# Designing a nanobody against a Hymenobacter STAS/SEC14 domain-containing protein

Target sequence: MNLLLLQDTPIVSVYFDTKNNWLFSDWRGNLSLAQVQAGCLTIAQCFLERTYPRILNNNTDLTGMSPSAPPWLARDYLPHLGLAGIEYLAWVCAPSLLLKHLTGEAVRQLRAPTVATFDHLADAYAWLQNANVTHPGDMLPHRTPAQQAELNRRIAQLSDELQHYDQIAGRSLH

Starting nanobody: QVQLVESGGGLVQAEGSLRLSCLVSGDTFNDWFIGWYRQAPGKQREFVARISYDGSITYADSVRGRFTISKDNSKKTLYLQMGSLQPEDTAVYYCRLRSLDSYWGQGTQVTVSS

Computed backbone of the complex, before any changes:
């Protein structure tokens, strides 16, 4: 991969792979649900600006994550990635049997995007290289104005929820 | 094959400084990432700092402003300049080169006394 840094936060770094034309998200730490949601917002700001048919999501450096995160992702985040033009998501799992199980259950019902889970980054990379995207290298958004407006609304809702959560909790995101 | 060898660890007083080095042997030095991780007794290994392929630098919040990562491509050496050291920085520090495979050094002990 030839990685160009797009966004950098304490919990996730988001890169554009200029060799493969996909987003690479690299997560770290022991994350609460709110921190997972904040990281998802960071990634979303990248695909609000530009269409990315493929995402490589790496969790191998996570030391923990809320068991509430996989069901939340499947219910409230992943279904909207198809609206953003994401076709394939390669999900490299954290080294946790519980999280692998919860992630597998959460994505089983998902119709779009296509999500595959992996234990190893190399397997995810190979799978994602062989994915048959509809418009490889096409930089024009496939979104209609209505789709763009709905995507913008969903991201704004997430942002508002995180602001409200921070006010109620009265704590830093540790 | 790729091998990483850390050096420069030791015992230092609080508020002191250390410079860690990581010599990379093999044909791969500039890959996806090269960086530093640490593991304190009884804790999981945590990220400290890294340099990405494009030269971008990322720090953990706990070390931002106190630690500086750098590299010398001609010497195939990664550095970590550690300043304002605290007892909480006591750990084994590991060098890591990331590609499709992950390469780790054996680690160097840093101990910060109060």
């Amino acid at each position: 991969m030839n990685l160009l840094l797009l966004q950098d936060t304490p919990i996730v770094s988001v890169y554009f792979d200029t060799k493969n034309n996909w987003l690479f998200s690299d997560w770290r730490g022991n994350l609460s649900l709110a921190q997972v949601q904040a990281g998802c917002l960071t990634i979303a700001q990248c695909f609000l600006e530009r269409t990315y048919p493929r995402i490589l999501n790496n969790n191998t450096d996570l030391t923990g994550m809320s068991p509430s995160a996989p069901p939340w992702l499947a219910r409230d985040y992943l279904p909207h990635l198809g609206l953003a033009g994401i076709e394939y998501l390669a999900w490299v799992c954290a080294p946790s049997l519980l999280l692998k199980h919860l992630t597998g259950e959460a994505v089983r019902q998902l119709r779009a995007p296509t999500v595959a889970t992996f234990d190893h980054l190399a397997d995810a990379y190979a799978w994602l290289q062989n994915a048959n995207v509809t418009h490889p290298g096409d930089m024009l958004p496939h979104r209609t104005p209505a789709q763009q407006a709905e995507l913008n609304r969903r991201i704004a809702q997430l942002s508002d929820e995180l602001q409200h959560y921070d006010q109620i909790a009265g704590r830093s995101l540790h | 094959q790729v091998q990483l060898v850390e050096s420069g660890g030791g015992l230092v007083q609080a508020e002191g400084s250390l410079r860690l080095s990581c010599l990379v042997s093999g044909d791969t030095f500039n890959d996806w990432f090269i960086g530093w991780y640490r593991q304190a007794p009884g804790k999981q290994r945590e990220f400290v700092a890294r340099i990405s392929y494009d030269g971008s630098i990322t720090y953990a919040d706990s070390v931002r402003g106190r630690f500086t990562i750098s590299k010398d491509n001609s010497k195939k050496t990664l550095y970590l300049q550690m300043g304002s050291l605290q007892p909480e920085d006591t750990a084994v520090y590991y060098c890591r080169l990331r590609s499709l495979d992950s390469y780790w050094g054996q680690g160097t002990q840093v101990t910060v006394s109060s």

The nanobody faces the target's N-terminal residues, a stretch of sheet bearing Tyr15 and Asp26, a loop around Asp61, and a helix carrying Leu121, Ala122 and Tyr125. Numbering runs sequentially along each chain rather than by an antibody scheme.

All structures and outcomes here are computed, not measured. Each variant is compared with the template, the best design so far, which stays in place unless a variant surpasses it.

## CDR1 and CDR2

Only predicted gains in binding make the cut. Does W32L+F33N qualify?

Result: It doesn't; predicted binding goes down. In CDR1, Trp32 rests against the target's Met1, Leu3, Leu121 and Tyr125, while Phe33 grazes the sheet. With both rings gone, no reliable pose emerges, perhaps for lack of hydrophobic surface.

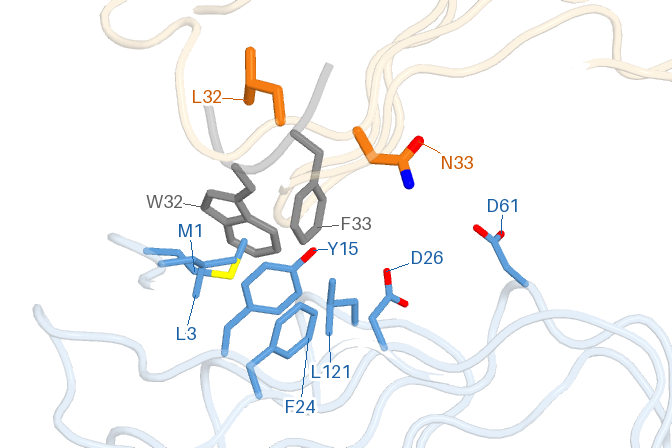
W32L+F33N near the target's Leu3, Tyr15 and Leu121, with old side chains gray, new ones orange and target residues blue. Here and below, any dashes link polar atoms that lie close in one sampled model; the discussion ignores those that don't recur across predictions.

Up, down or flat: how does D54R+S56Y affect predicted binding?

Result: Up, and this becomes the template. In CDR2, Arg54 keeps Asp54's contact with the target's Leu4 and trades a hydrogen bond to the Leu5 backbone for one to Asn2. Tyr56 covers both leucines, where serine reached only Leu5. Larger side chains may suit this hydrophobic strand. Elsewhere, the binder's Arg98 gains salt bridges, while Arg50 and Ser52 each lose a hydrogen bond.

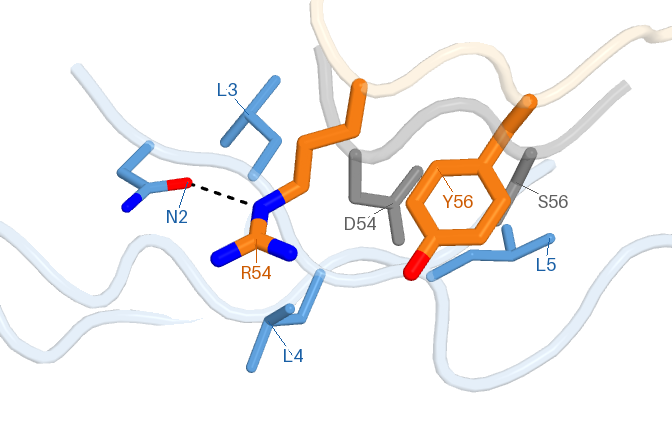
D54R+S56Y beside the target's Asn2, Leu4 and Leu5.

Would R54K+R98K be a stronger or weaker candidate?

Result: Much weaker, by prediction, with no dependable pose. In the template, Arg54 bonds to the target's Asn2, and CDR3's Arg98 pairs with its Asp26 and Asp61. Lysine keeps the charge, so charge alone seems insufficient at one or both positions.

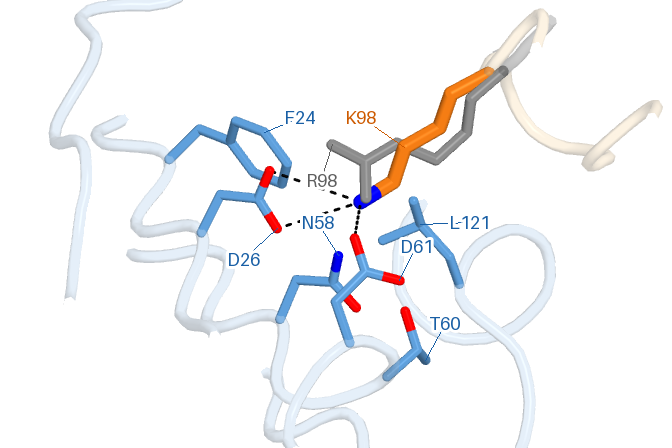
R98K near the target's Asp26, Asn58 and Asp61.

Is Y56Q a gain, a loss or neutral for predicted binding?

Result: A large loss. Tyr56 lies on the target's Leu4 and Leu5, and with glutamine the complex cannot be modelled confidently. A flexible amide is probably a poor substitute for a ring against leucines.

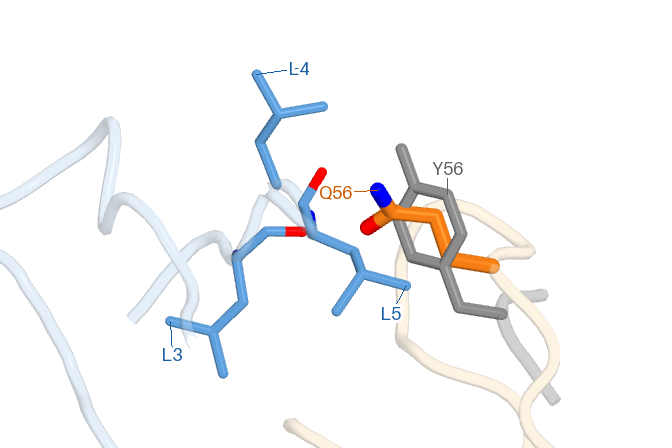
Y56Q beside the target's Leu4 and Leu5.

Does S52D+Y53N qualify as an improvement?

Result: It does; predicted binding rises, and both mutations are carried forward. Neither old CDR2 residue has a steady contact. Asp52 now brushes the target's Tyr15, Asn53 brushes Asn2 and Leu3, and the binder's Tyr56 reaches the target's Asp8. These light contacts do not clearly explain the gain.

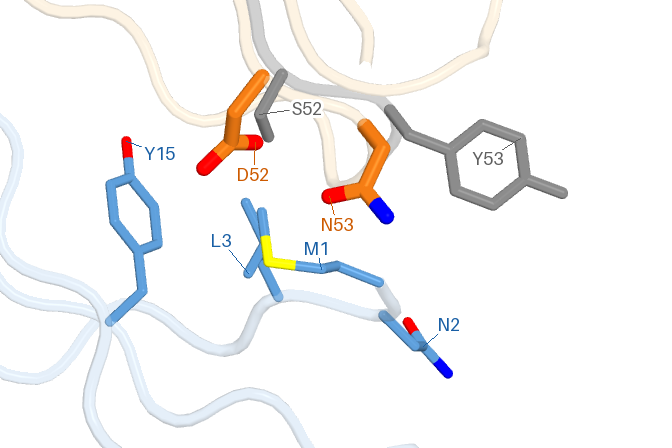
S52D+Y53N near the target's Asn2, Leu3 and Tyr15.

Does N53Q+R54L move predicted binding up, down or not at all?

Result: Down. Gln53 gains hydrogen bonds to the target's Met1 and Leu3 backbone, and Asp52 gains one to Tyr15. Leu54 still touches Leu3, but lacks arginine's bonds to Asn2 and the Leu3 backbone and its packing on Leu4. Those losses may outweigh the additions.

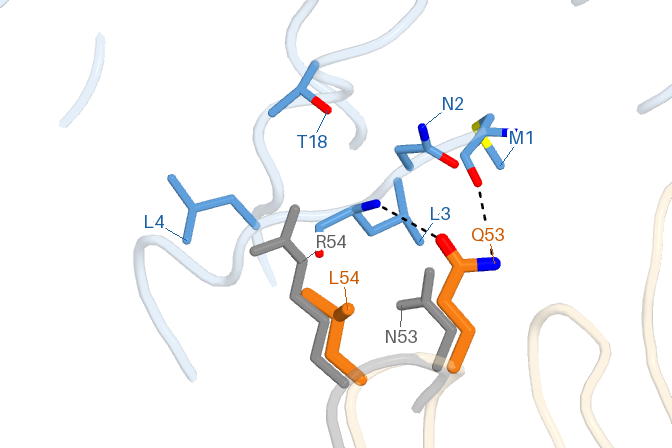
N53Q+R54L along the target's Met1 to Leu4.

Is R50H+N53D a stronger or weaker candidate?

Result: Far weaker in the prediction, which finds no convincing pose. CDR2's Arg50 bonds to the target's Tyr15 and forms a salt bridge with Asp26. The shorter, mostly neutral histidine is unlikely to do both, though the new charge at position 53 could also matter.

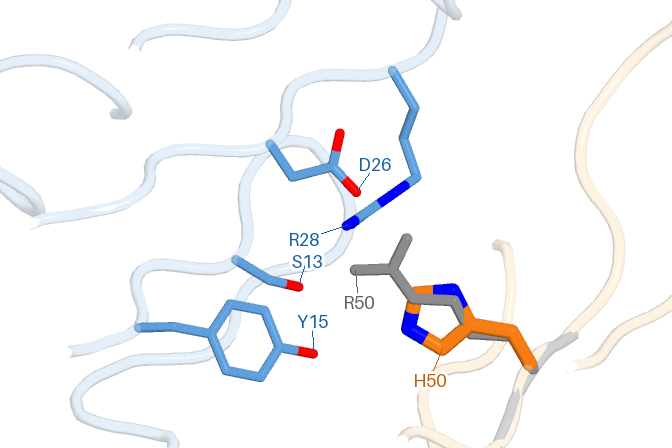
R50H, laid onto the template's pose, near the target's Tyr15, Asp26 and Arg28.

## CDR3 and CDR2

How would you label S99T+L100F: gain, loss or neutral?

Result: A large predicted loss, leaving the pose uncertain. In the template's CDR3, Leu100 sits against the target's Ala122 and Tyr125, and Ser99 skims Leu121. Both replacements add bulk that this helix face may not accommodate.

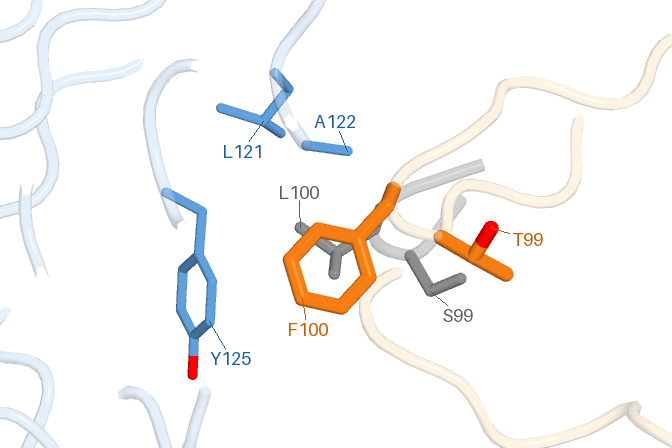
S99T+L100F by the target's Leu121, Ala122 and Tyr125.

If only improvements count, does R98W qualify?

Result: It doesn't; predicted binding falls sharply and no pose is trustworthy. Arg98's salt bridges to the target's Asp26 and Asp61 give way to a large, rigid ring, which may be too bulky for this polar spot.

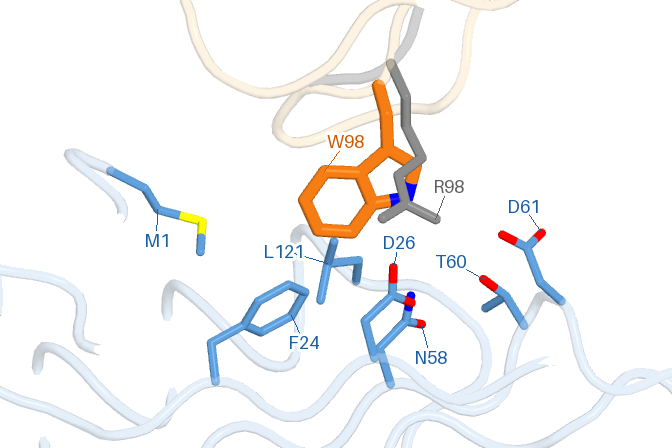
R98W near the target's Phe24, Asp26 and Asp61.

Up, down or flat: what does R50K+R54K do to predicted binding?

Result: Far down. Lys50 reproduces arginine's contacts with the target's Tyr15 and Asp26. Lys54 keeps the bond to Asn2 but loses Leu3 and Leu4, and the binder's Phe33 loses its packing on Leu3, Tyr15 and Phe24. Keeping both charges does not preserve the modelled fit.

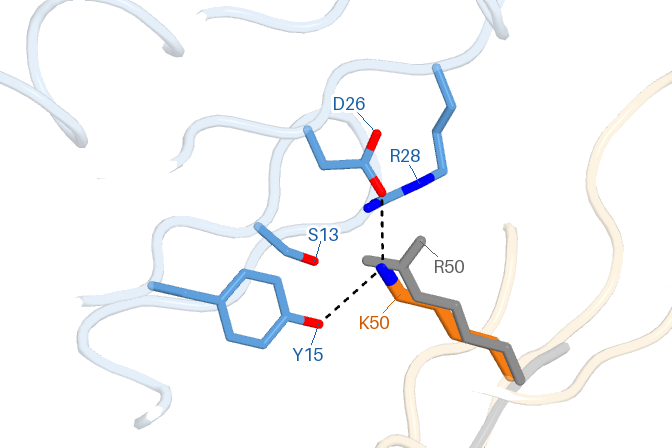
R50K near the target's Tyr15, Asp26 and Arg28.

Would R50K+R54I make a stronger or weaker candidate?

Result: Much weaker, the model suggests, and it settles on no clear pose. Isoleucine's side chain cannot form Arg54's hydrogen bonds to the target's Asn2 and Leu3, but its effect cannot be separated from that of Lys50.

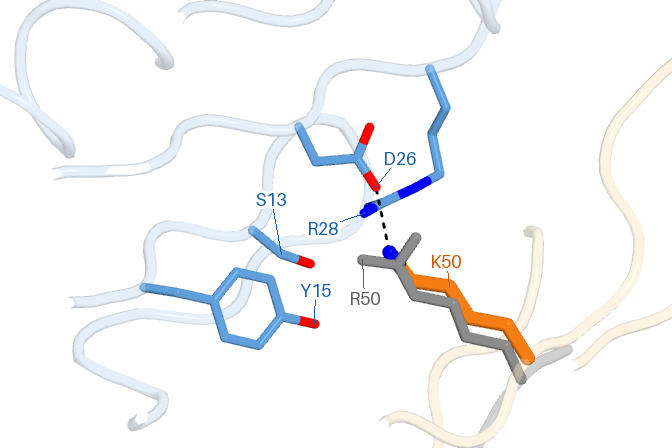
R50K beside the target's Ser13, Tyr15 and Asp26.

Gain, loss or neutral: where does R98Q fall?

Result: A large predicted gain, giving a new template. Gln98 gives up the salt bridges to the target's Asp26 and Asp61 and only grazes Asn58. The binder's Gln44 gains a hydrogen bond to the target's Thr63 backbone, and Asp52 replaces Arg50 in bonding to Tyr15. A smaller, neutral residue may let the whole interface settle better, although its own contacts do not explain the gain.

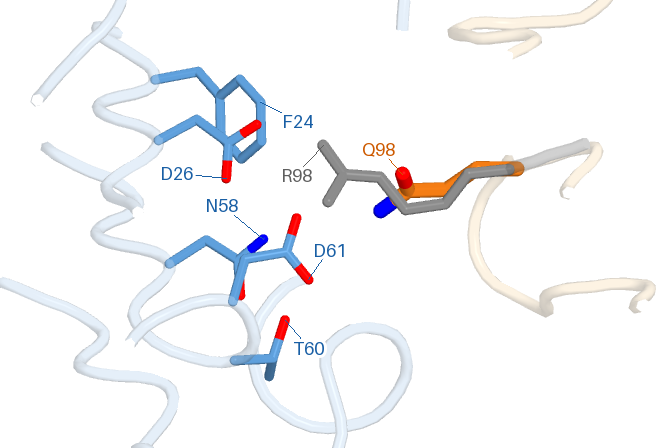
R98Q near the target's Asp26, Asn58 and Asp61.

Does S99R earn a place by improving binding?

Result: It doesn't; predicted binding drops. Arginine, like serine, makes only glancing contact with the target's Leu121, so it adds charge without finding a partner. A hydrogen bond to the target's Asp8 also passes from the binder's Thr58 to Tyr56. The cause of the drop is unclear.

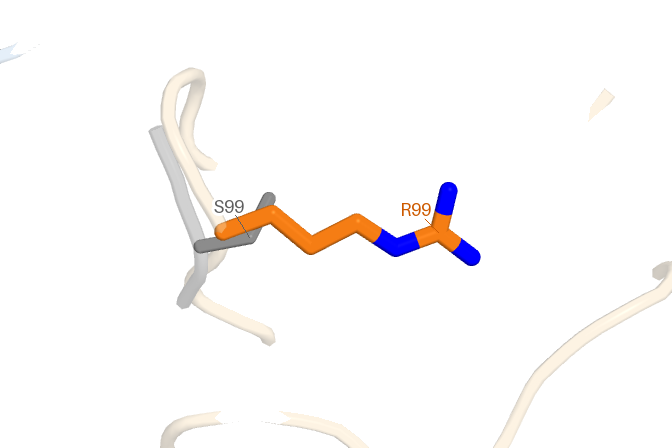
S99R, with no target residue close enough to be drawn.

## Around the target's Tyr15 and along CDR2

Does F33L+Y59R send predicted binding up, down or nowhere?

Result: Steeply down, with no credible pose. Phe33 nestles against the target's Leu3, Tyr15 and Phe24, whereas CDR2's Tyr59 has no lasting contact. Losing the ring in that hydrophobic cluster is a plausible cause, though Arg59 may contribute.

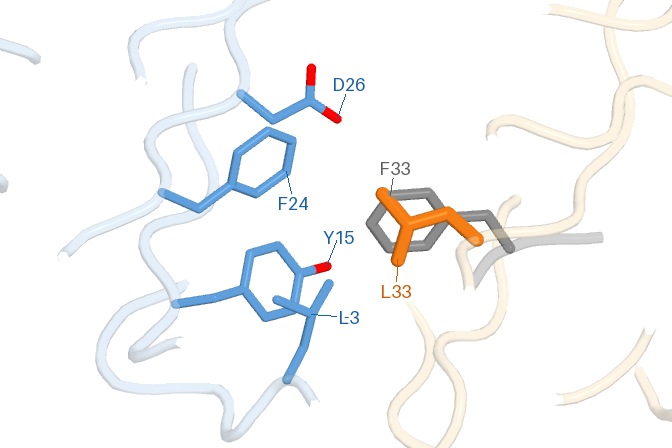
F33L among the target's Leu3, Tyr15 and Phe24.

Is D52N the stronger candidate or the weaker?

Result: Weaker, as modelled. Asn52 still packs on the target's Tyr15, but its hydrogen bond moves from Tyr15 to the Leu3 backbone. The binder's Arg50 and Asn53 gain hydrogen bonds, while Arg54 and Thr58 each lose one. Aspartate's carboxylate seems to support a better arrangement than the similarly sized amide.

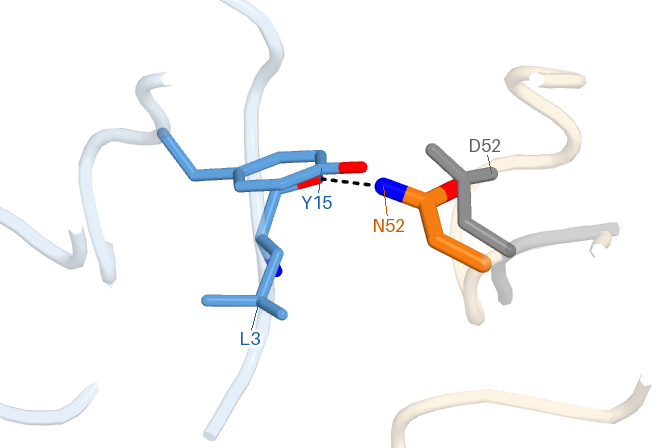
D52N beside the target's Leu3 and Tyr15.

Would you call D52G+Y59R a gain, a loss or neutral?

Result: A large predicted loss. Glycine gives up both the hydrogen bond and the packing on the target's Tyr15, and Arg59 finds no steady partner. New bonds from the binder's Arg50 to Tyr15 and Asn53 to the Met1 backbone apparently do not compensate.

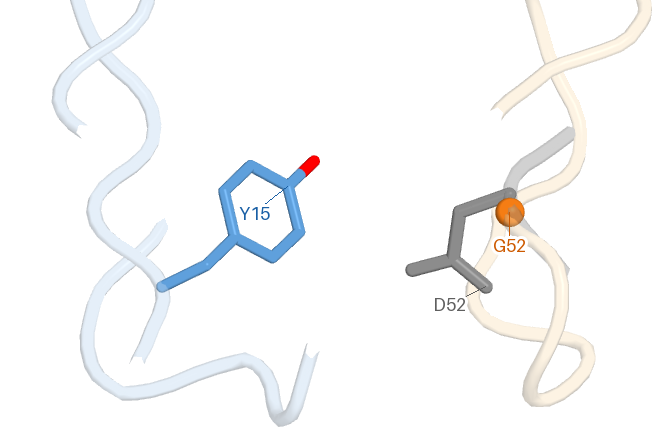
D52G beside the target's Tyr15.

With only gains accepted, does Y59D qualify?

Result: It doesn't; predicted binding is about flat, so Tyr59 stays. Neither residue holds a contact with the target. This tolerance hints that the Y59R pairs suffer mainly from their other mutations, but arginine is never tried here alone.

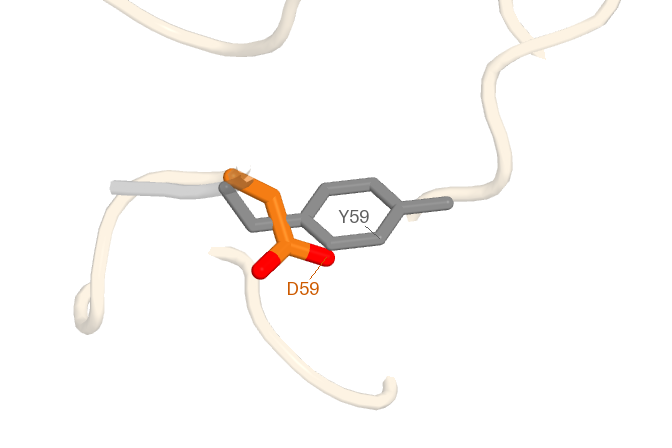
Y59D, with no target residue near enough to be shown.

Up, down or flat: how does D52H+R54N change predicted binding?

Result: Far down. His52 preserves the hydrogen bond and packing on the target's Tyr15. Asn54 keeps the Leu3 backbone bond but loses Asn2 and Leu4, and the binder's Phe33 slips off Leu3 and Tyr15. Keeping the Tyr15 bond alone appears not to be enough.

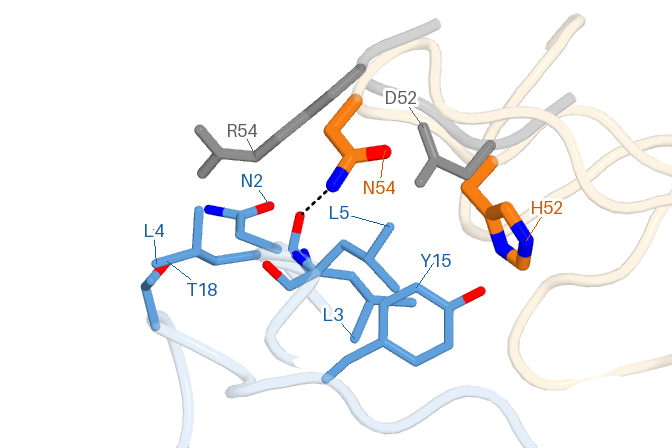
D52H+R54N near the target's Asn2, Leu3, Leu4 and Tyr15.

## What this target wants

The best design carries S52D+Y53N+D54R+S56Y+R98Q. It has a confidently modelled interface and is predicted to bind far better than the starting nanobody.

Final sequence: QVQLVESGGGLVQAEGSLRLSCLVSGDTFNDWFIGWYRQAPGKQREFVARIDNRGYITYADSVRGRFTISKDNSKKTLYLQMGSLQPEDTAVYYCRLQSLDSYWGQGTQVTVSS

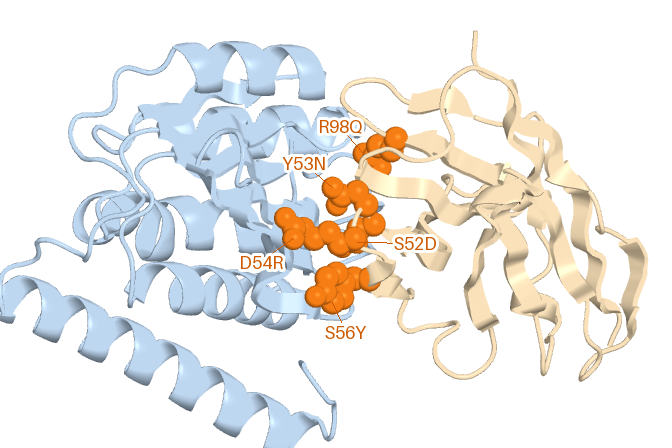
The final complex, with the target pale blue, the binder pale orange and side chains that differ from the start as orange spheres.

The predictions favor hydrophobic cover: the binder's Trp32 and Leu100 on the target's helix, Phe33 against Leu3, Tyr15 and Phe24, and Tyr56 on Leu5. In CDR2 they favor Asp52 bonding to the target's Tyr15, Arg50 pairing with Asp26, and Arg54 both bonding and packing along the N-terminal stretch. The evidence for these two arginines, and for positions 32, 33 and 100, comes only from paired mutations.

At binder position 98, neutral glutamine is preferred even over an arginine with salt bridges. The binder's Tyr37 and Arg96 hold the target's Asp61, though neither is varied, and position 59 tolerates aspartate.

The predictions argue against stripping the contacting aromatic rings, swapping the CDR2 arginines for lysine, and enlarging positions 98 to 100. An added hydrogen bond or salt bridge is no guarantee of better predicted binding.